# Fitting a minibinder to a mixed surface on a bacterial FAD-binding protein

How does a small protein cover a surface that is part charged and part nonpolar? Burying a nonpolar group is usually favorable, while burying a charge means stripping away water that a partner must replace. Our target, a bacterial FAD-binding FR-type domain-containing protein, posed that problem with arginines, lysines and acids set among aromatic rings and glycine-rich segments.

Here is the target: MAQTIQLLMSTPVTHDTKRLVFTRPDDFDFTPGQGVELAIDLPEWRDEKRPFTPTSLRSDRVLEFTIKGYADHDGMTKKLHTLQPGATLTISEPFGTIAYRGPGVFVAGGAGITPFIAILRELAQAGTIARHSLIFSNKTPANIICQQELMAYLGERCCFTCTGESAPGLASRRVDEKFLAEKISDFGQNFYVCGPPGFTEAVMAALESLGADPQHLVFEE

And here is the starting binder, 65 residues long: MSVLLEVLEMWADYEAYLDLRRDFEAYDTDGPGTISREQLKKIVDKYDMDVTVEEIEAEYERALR

Here is the predicted structure of the unmutated complex.
Amino acid sequence: MAQTIQLLMSTPVTHDTKRLVFTRPDDFDFTPGQGVELAIDLPEWRDEKRPFTPTSLRSDRVLEFTIKGYADHDGMTKKLHTLQPGATLTISEPFGTIAYRGPGVFVAGGAGITPFIAILRELAQAGTIARHSLIFSNKTPANIICQQELMAYLGERCCFTCTGESAPGLASRRVDEKFLAEKISDFGQNFYVCGPPGFTEAVMAALESLGADPQHLVFEE
Amino acid sequence: MSVLLEVLEMWADYEAYLDLRRDFEAYDTDGPGTISREQLKKIVDKYDMDVTVEEIEAEYERALR
């Protein structure tokens, strides 16, 4: 059953990504990594539903989303980025995507980081983040969502790579079998993979080839 | 659905699929596979796809076999 939420705040995160904060329904429960469908509650937009993952904590009294916009077209995310506080959206019940199962490596491509943000924030709050690491692939350094926050949680356990632009202190390679073999020494741990399907399929295949147990591969379908 | 659109969706974030399909259909007005290389590059750039147009064209040709 869809409910209504109201925009409280909209702020930039990167040049094309915004942090949007909404009211949270009293009976809205979610687990970090779950997704929802959002639509703008205006006549011409109510059928323009898109899936997003909350990036706020389940203990927060608000809902936060981190949403990449494609500002050069008349799409839902462009409209969403222009909304002012007080605007109304509809929100679905949460549905399962990524389920956290314990320590391991998060491997994200682009906006695929968003299910992991809520999970990593919860681990940091609980003081249990030490046995986790992140490999985060983006086209350019400007695309890296929440870079400083992720570094604060993970320190040297956080690896950024940019495939379309070289930058000092960042890797500049695709996340392939060779890259993963260089960065990972224990293929018996959990691996969480999220990103475009091509990224996800390639990373999953590479991890299996390197000896990862398919039962420990967690991915967004 | 167009095979070329299916290939493009492999490189886009899931939340962008409806917008991507709309953009693709606006360019692909003369039937399947008639989108120009320049239009294809505009889509790849607009959606920050981590793939080159050449790689998409190669994957498309393989999928047609």

All structures and binding effects here were computed, and none was tested experimentally. A script chose the substitutions and made each variant from the best design so far, which I'll call the parent sequence.

## Around the binder's second helix

We began with D to V at position 13 and L to W at position 18. Compared with the parent sequence, this binder showed a predicted loss of affinity. The binder's loop residue D13 had hydrogen-bonded to target Y70 and touched A111, while its L18, in helix 2, had rested against target R50. Valine's side chain cannot form that bond, and tryptophan needs more room, but the variant could not be placed reliably enough to check either explanation.

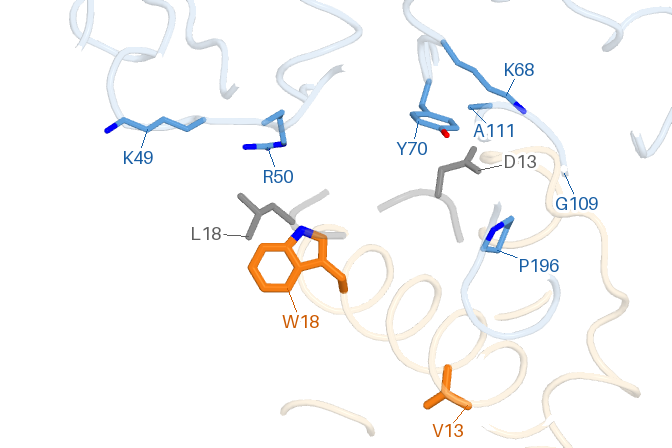
D to V at 13 and L to W at 18, overlaid on the parent pose near target R50, Y70 and A111, with old side chains gray, new ones orange and target residues blue. In every panel, a dashed line is a polar contact in that particular model; the discussion ignores those that don't recur across predictions.

Next came D to L at position 13 with E to K at position 55. The prediction for this pair was affinity-reducing. Binder E55, in helix 4, had formed a salt bridge with target R174, so lysine may have turned attraction into repulsion, while leucine gave up the bond to target Y70. The new contacts remained uncertain.

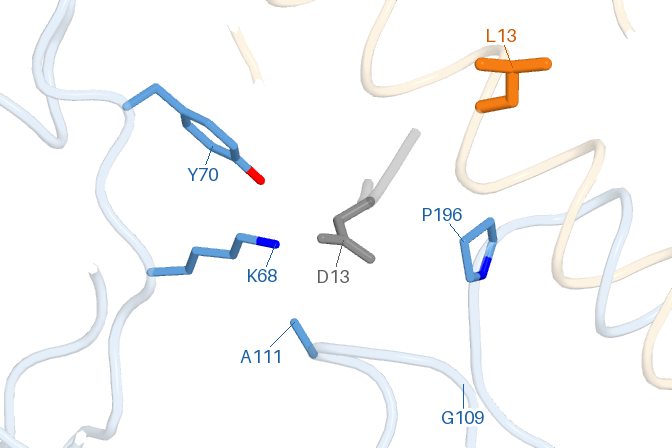
D to L at 13, overlaid on the parent pose near target Y70, A111 and P196.

Then we had D to M at position 19 and D to F at position 48. This variant's modeled affinity seemed lower than the parent sequence's. Both aspartates had made salt bridges, D19 from helix 2 to target R50 and D48 from a loop to target K68. No dependable complex emerged, though removing their charges plausibly hurt.

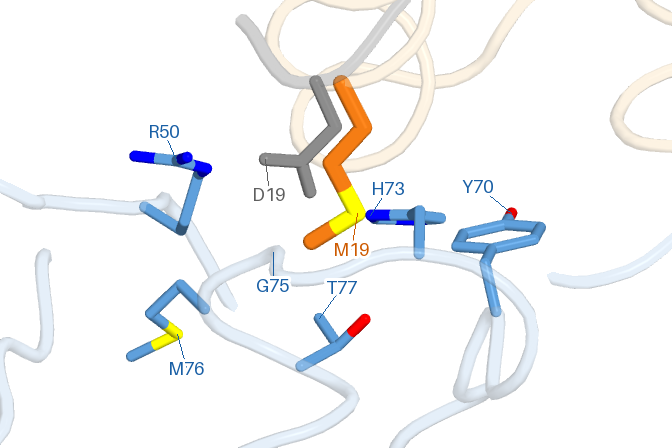
D to M at 19, overlaid on the parent pose near target R50, Y70 and H73.

What about L to S at position 18 with V to A at position 51? In silico, affinity declined, so the starting design remained the parent sequence. Serine offered less surface for target R50, and the binder's loop residue V51 had only grazed target R174. Lost packing was a possible cause, but the binding geometry was unresolved.

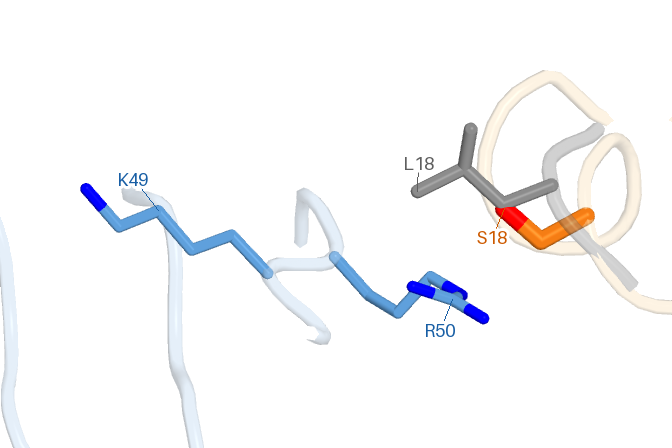
L to S at 18, beside target K49 and R50.

## The binder's loops and their neighbors

The next variant combined Y to P at position 14 with D to L at position 50. Against the parent sequence, it showed a large predicted gain in affinity, and both substitutions were carried forward. Binder Y14, at the start of helix 2, had leaned on target P51, whereas proline made no lasting contact. In the binder's loop, D50 had hydrogen-bonded to target T163 and, through backbone, R174. Leucine instead nestled against target G109, S137, N138 and F199, with a backbone hydrogen bond to T163.

Elsewhere, binder W11 gained contact with target F199. Binder R22 lost both its salt bridge to target E48 and its like-charge approach to R50, and binder M49 lost a backbone bond to target K139. I would infer that the patch around F199 suited a nonpolar group, although proline may also have helped by stiffening the start of the helix.

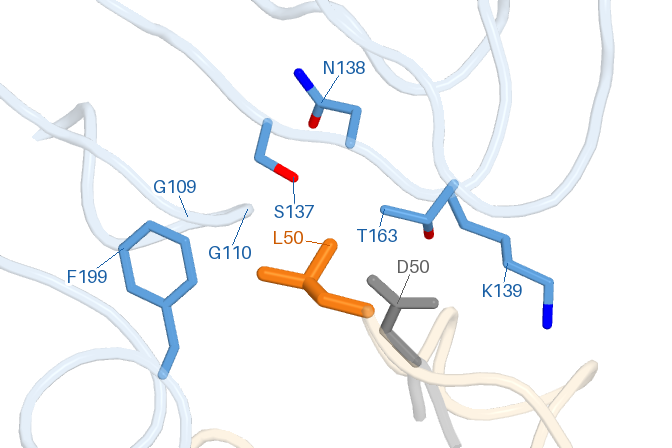
D to L at 50, among target G109, S137, N138, T163 and F199.

From there came D to N at position 13 and R to E at position 22. The computed verdict was affinity-neutral, and neither was kept. In this background D13 only brushed target Y70, A111 and P196, and asparagine did likewise. Glutamate, in helix 2, made fuller contact with target H73 than arginine had, without evident benefit.

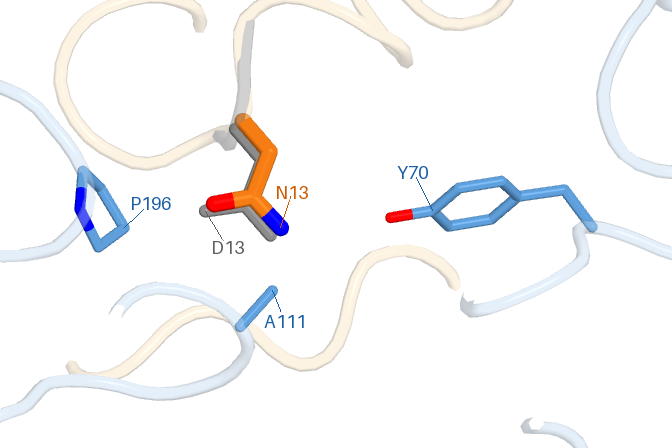
D to N at 13, near target Y70, A111 and P196.

## Around the target's Y70 and H73

Now take A to F at position 16 with D to L at position 23, both in helix 2. Predicted affinity appeared far lower than the parent sequence's. Binder A16 had sat against target Y70, while binder D23 had scarcely reached target H73. A phenyl ring may have crowded the alanine's space, although there was no trustworthy placement to confirm it.

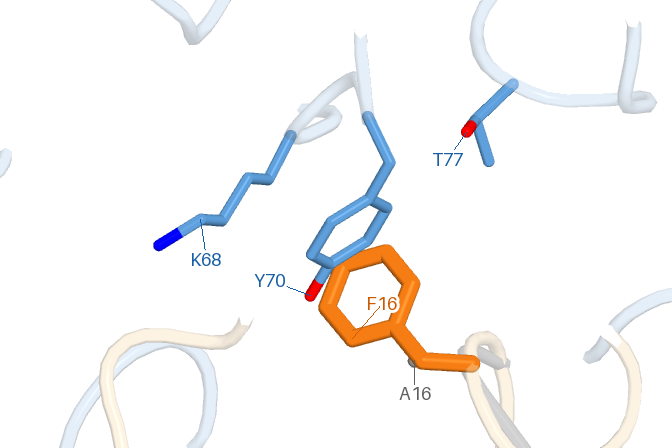
A to F at 16, overlaid on the parent pose near target K68, Y70 and T77.

Another variant paired A to M at position 16 with E to T at position 55. In silico, affinity fell sharply relative to the parent sequence. Methionine kept the contact with target Y70 and added H73, and binder L50 picked up target P196. Threonine still touched target R174 but lost the salt bridge, and binder K46 lost its bridge to target D72. The cost could have come from lost charge pairing, bulk at position 16, or both.

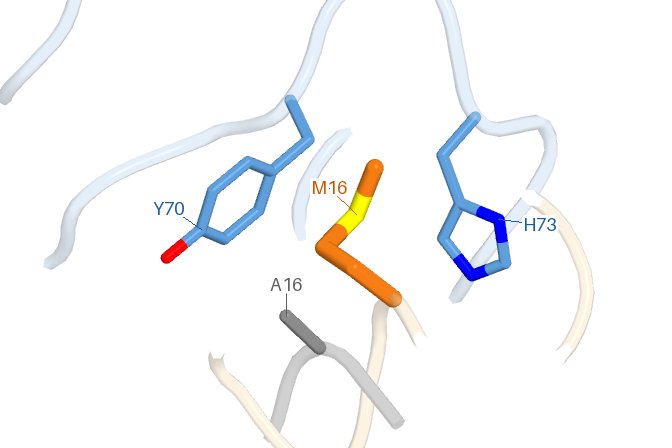
A to M at 16, beside target Y70 and H73.

Then came Y to G at position 47 and D to A at position 48. Compared with the parent sequence, this binder showed a large computed loss of affinity. Its orientation was uncertain, but we can see what was removed. Binder Y47, in helix 3, had lain against target Y70. Binder D48, though near the target's acidic D16, had bridged to K68, hydrogen-bonded to N143 and touched K139. Such small replacements probably could not supply those contacts.

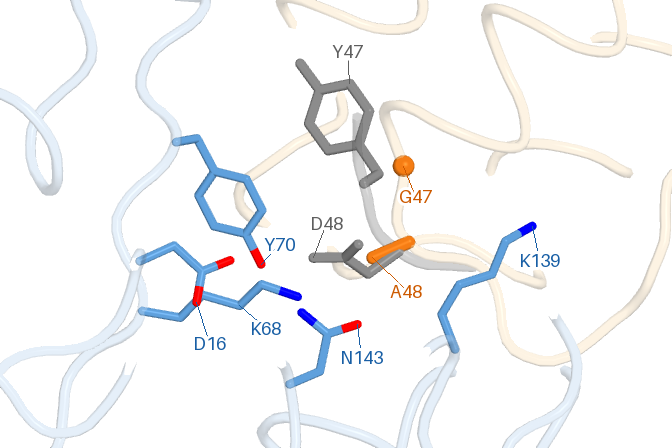
Y to G at 47 and D to A at 48, near target D16, K68, Y70, K139 and N143.

## The target's glycine-rich segments and charged residues

We moved on to D to M at position 13 and L to E at position 18. The prediction was affinity-enhancing, and this variant became the parent sequence. Where aspartate had made only glancing contact, methionine lay across target A111, G112, G195 and P196. Glutamate settled against target R50, which leucine by then had hardly reached, while binder K46 lost its salt bridge to target D72.

Methionine's flexible, unbranched chain may have suited that surface, but glutamate beside an arginine could also have contributed. Remember that valine and leucine at 13 had appeared in losing variants, with other partners and an earlier parent sequence, so nonpolar character was no guarantee.

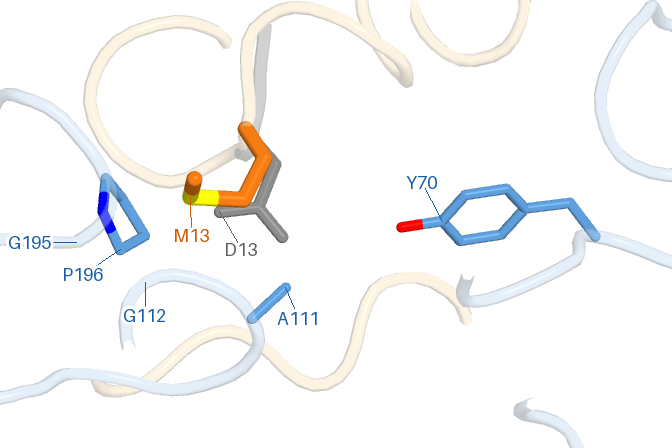
D to M at 13, among target Y70, A111, G112, G195 and P196.

Next were R to H at position 22 and D to N at position 48. Modeled affinity seemed about the same, and the parent sequence stayed. Histidine touched target H73 and removed a positive charge from near target R50. Asparagine traded the salt bridge with target K68 for a hydrogen bond to target D16, and still touched N143 without bonding to it. Binder E18 gained a bridge to target R50 but approached the like charge of target E48. These exchanges may have canceled out.

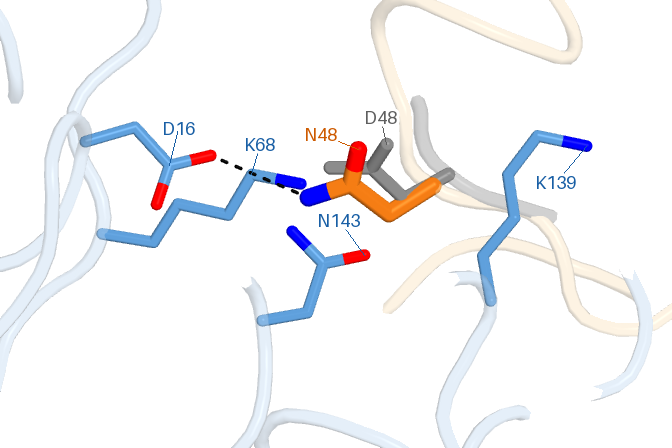
D to N at 48, near target D16, K68, K139 and N143.

Consider Y to R at position 47 with E to V at position 55. In silico, affinity dropped far below that of the parent sequence. The binder gave up an aromatic ring against target Y70 and the acid paired with target R174. Either loss could have mattered, and the model offered no reliable view of the replacements.

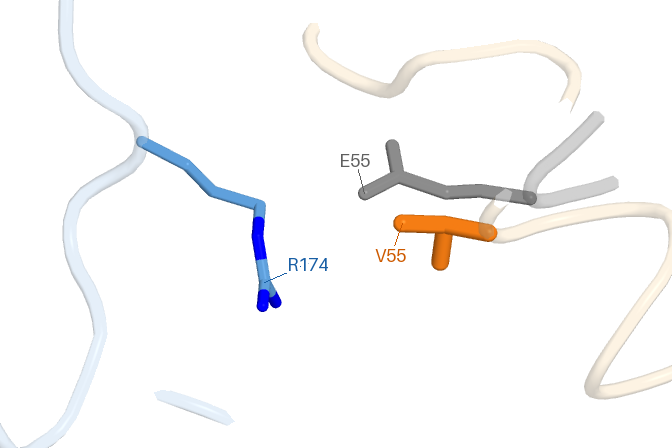
E to V at 55, beside target R174.

## Around the target's P197, G198 and F199

We then had W to I at position 11 and R to T at position 22. Relative to the parent sequence, this binder showed a large predicted loss of affinity, with no well-defined binding arrangement. Binder W11, in helix 1, had covered target G198 and F199, while binder R22 had stood near the like charge of target R50. Since other substitutions at 22 had appeared in neutral variants, I suspect the loss of tryptophan's broad ring, though it was never tested alone.

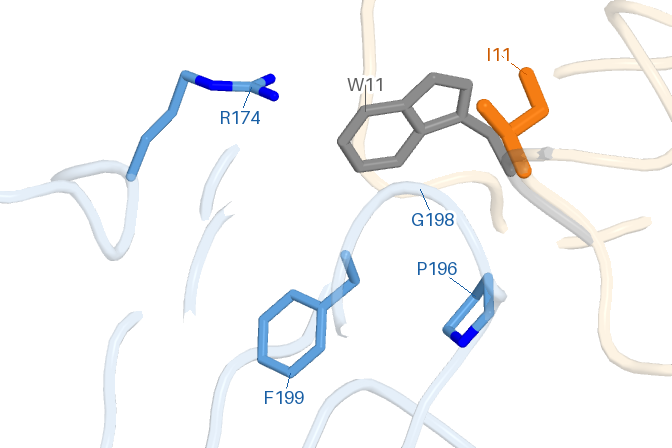
W to I at 11, near target R174, P196, G198 and F199.

Another pair was M to D at position 10 and M to Q at position 13. The computed effect was affinity-reducing. Aspartate, in helix 1, preserved the backbone-to-backbone hydrogen bond with target G198 but lost methionine's packing against P197 and G198. Glutamine hydrogen-bonded to target Y70 and touched A111, but let go of G112, G195 and P196. The new bond apparently did not repay the lost packing.

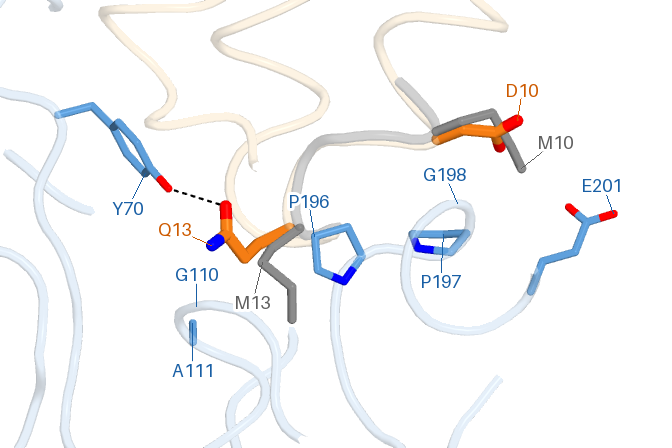
M to D at 10 and M to Q at 13, near target Y70, A111, P196, P197 and G198.

Then came K to R at position 46 and L to R at position 50. Predicted affinity appeared far lower than the parent sequence's. Binder R46, in helix 3, formed a salt bridge with target D72, which lysine had only skimmed. The binder's new arginine at 50 still met target G109, S137 and N138, and added K139 and a backbone bond to R174. However, binder positions 50 and 11 both lost contact with target F199. That loss, with a positive charge brought near target K139, may have outweighed the new bonds.

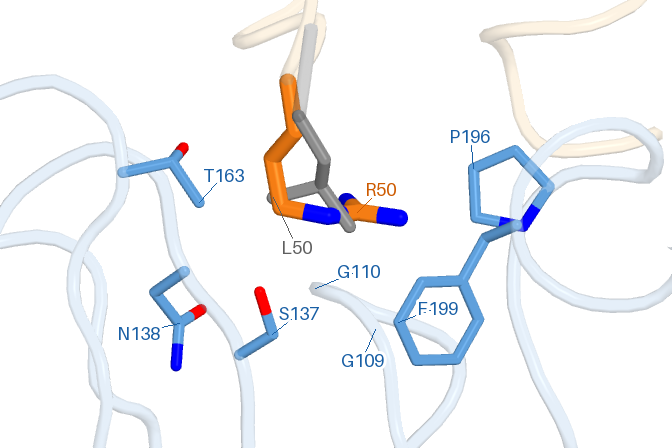
L to R at binder position 50, among target G109, S137, N138, T163 and F199.

## The interface as a whole

The best design carried D to M at position 13, Y to P at position 14, L to E at position 18 and D to L at position 50. Its predicted affinity was far above the starting binder's, and its interface was modeled with confidence.

Here is its sequence: MSVLLEVLEMWAMPEAYEDLRRDFEAYDTDGPGTISREQLKKIVDKYDMLVTVEEIEAEYERALR

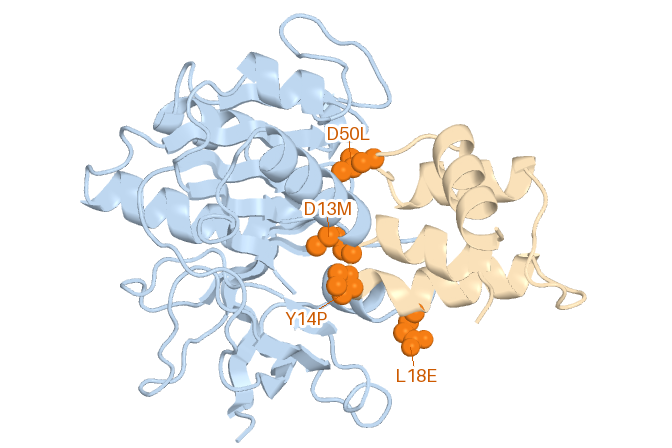
The final complex, with the target pale blue, the binder pale orange and side chains that differ from the start as orange spheres.

So what did this target want? Substitutions always came in pairs, so individual roles remain inferences. The predictions favored nonpolar binder side chains against the glycine-rich segments: methionine at 10 on target P197 and G198, methionine at 13 on target A111 and P196, and tryptophan at 11 with leucine at 50 on target F199. Against target Y70, they favored a small alanine at 16 and an aromatic tyrosine at 47. Binder acids at 18, 48 and 55 met target R50, K68 and R174, respectively, although asparagine was tolerated at 48, as were glutamate and histidine at 22.

The predictions argued against charge at binder positions 10 or 50, bulk at 16, removing the rings at 11 or 47, and giving up the acid at 55. Overall, they favored preserving well-fitted nonpolar contacts over trading them for extra polar bonds.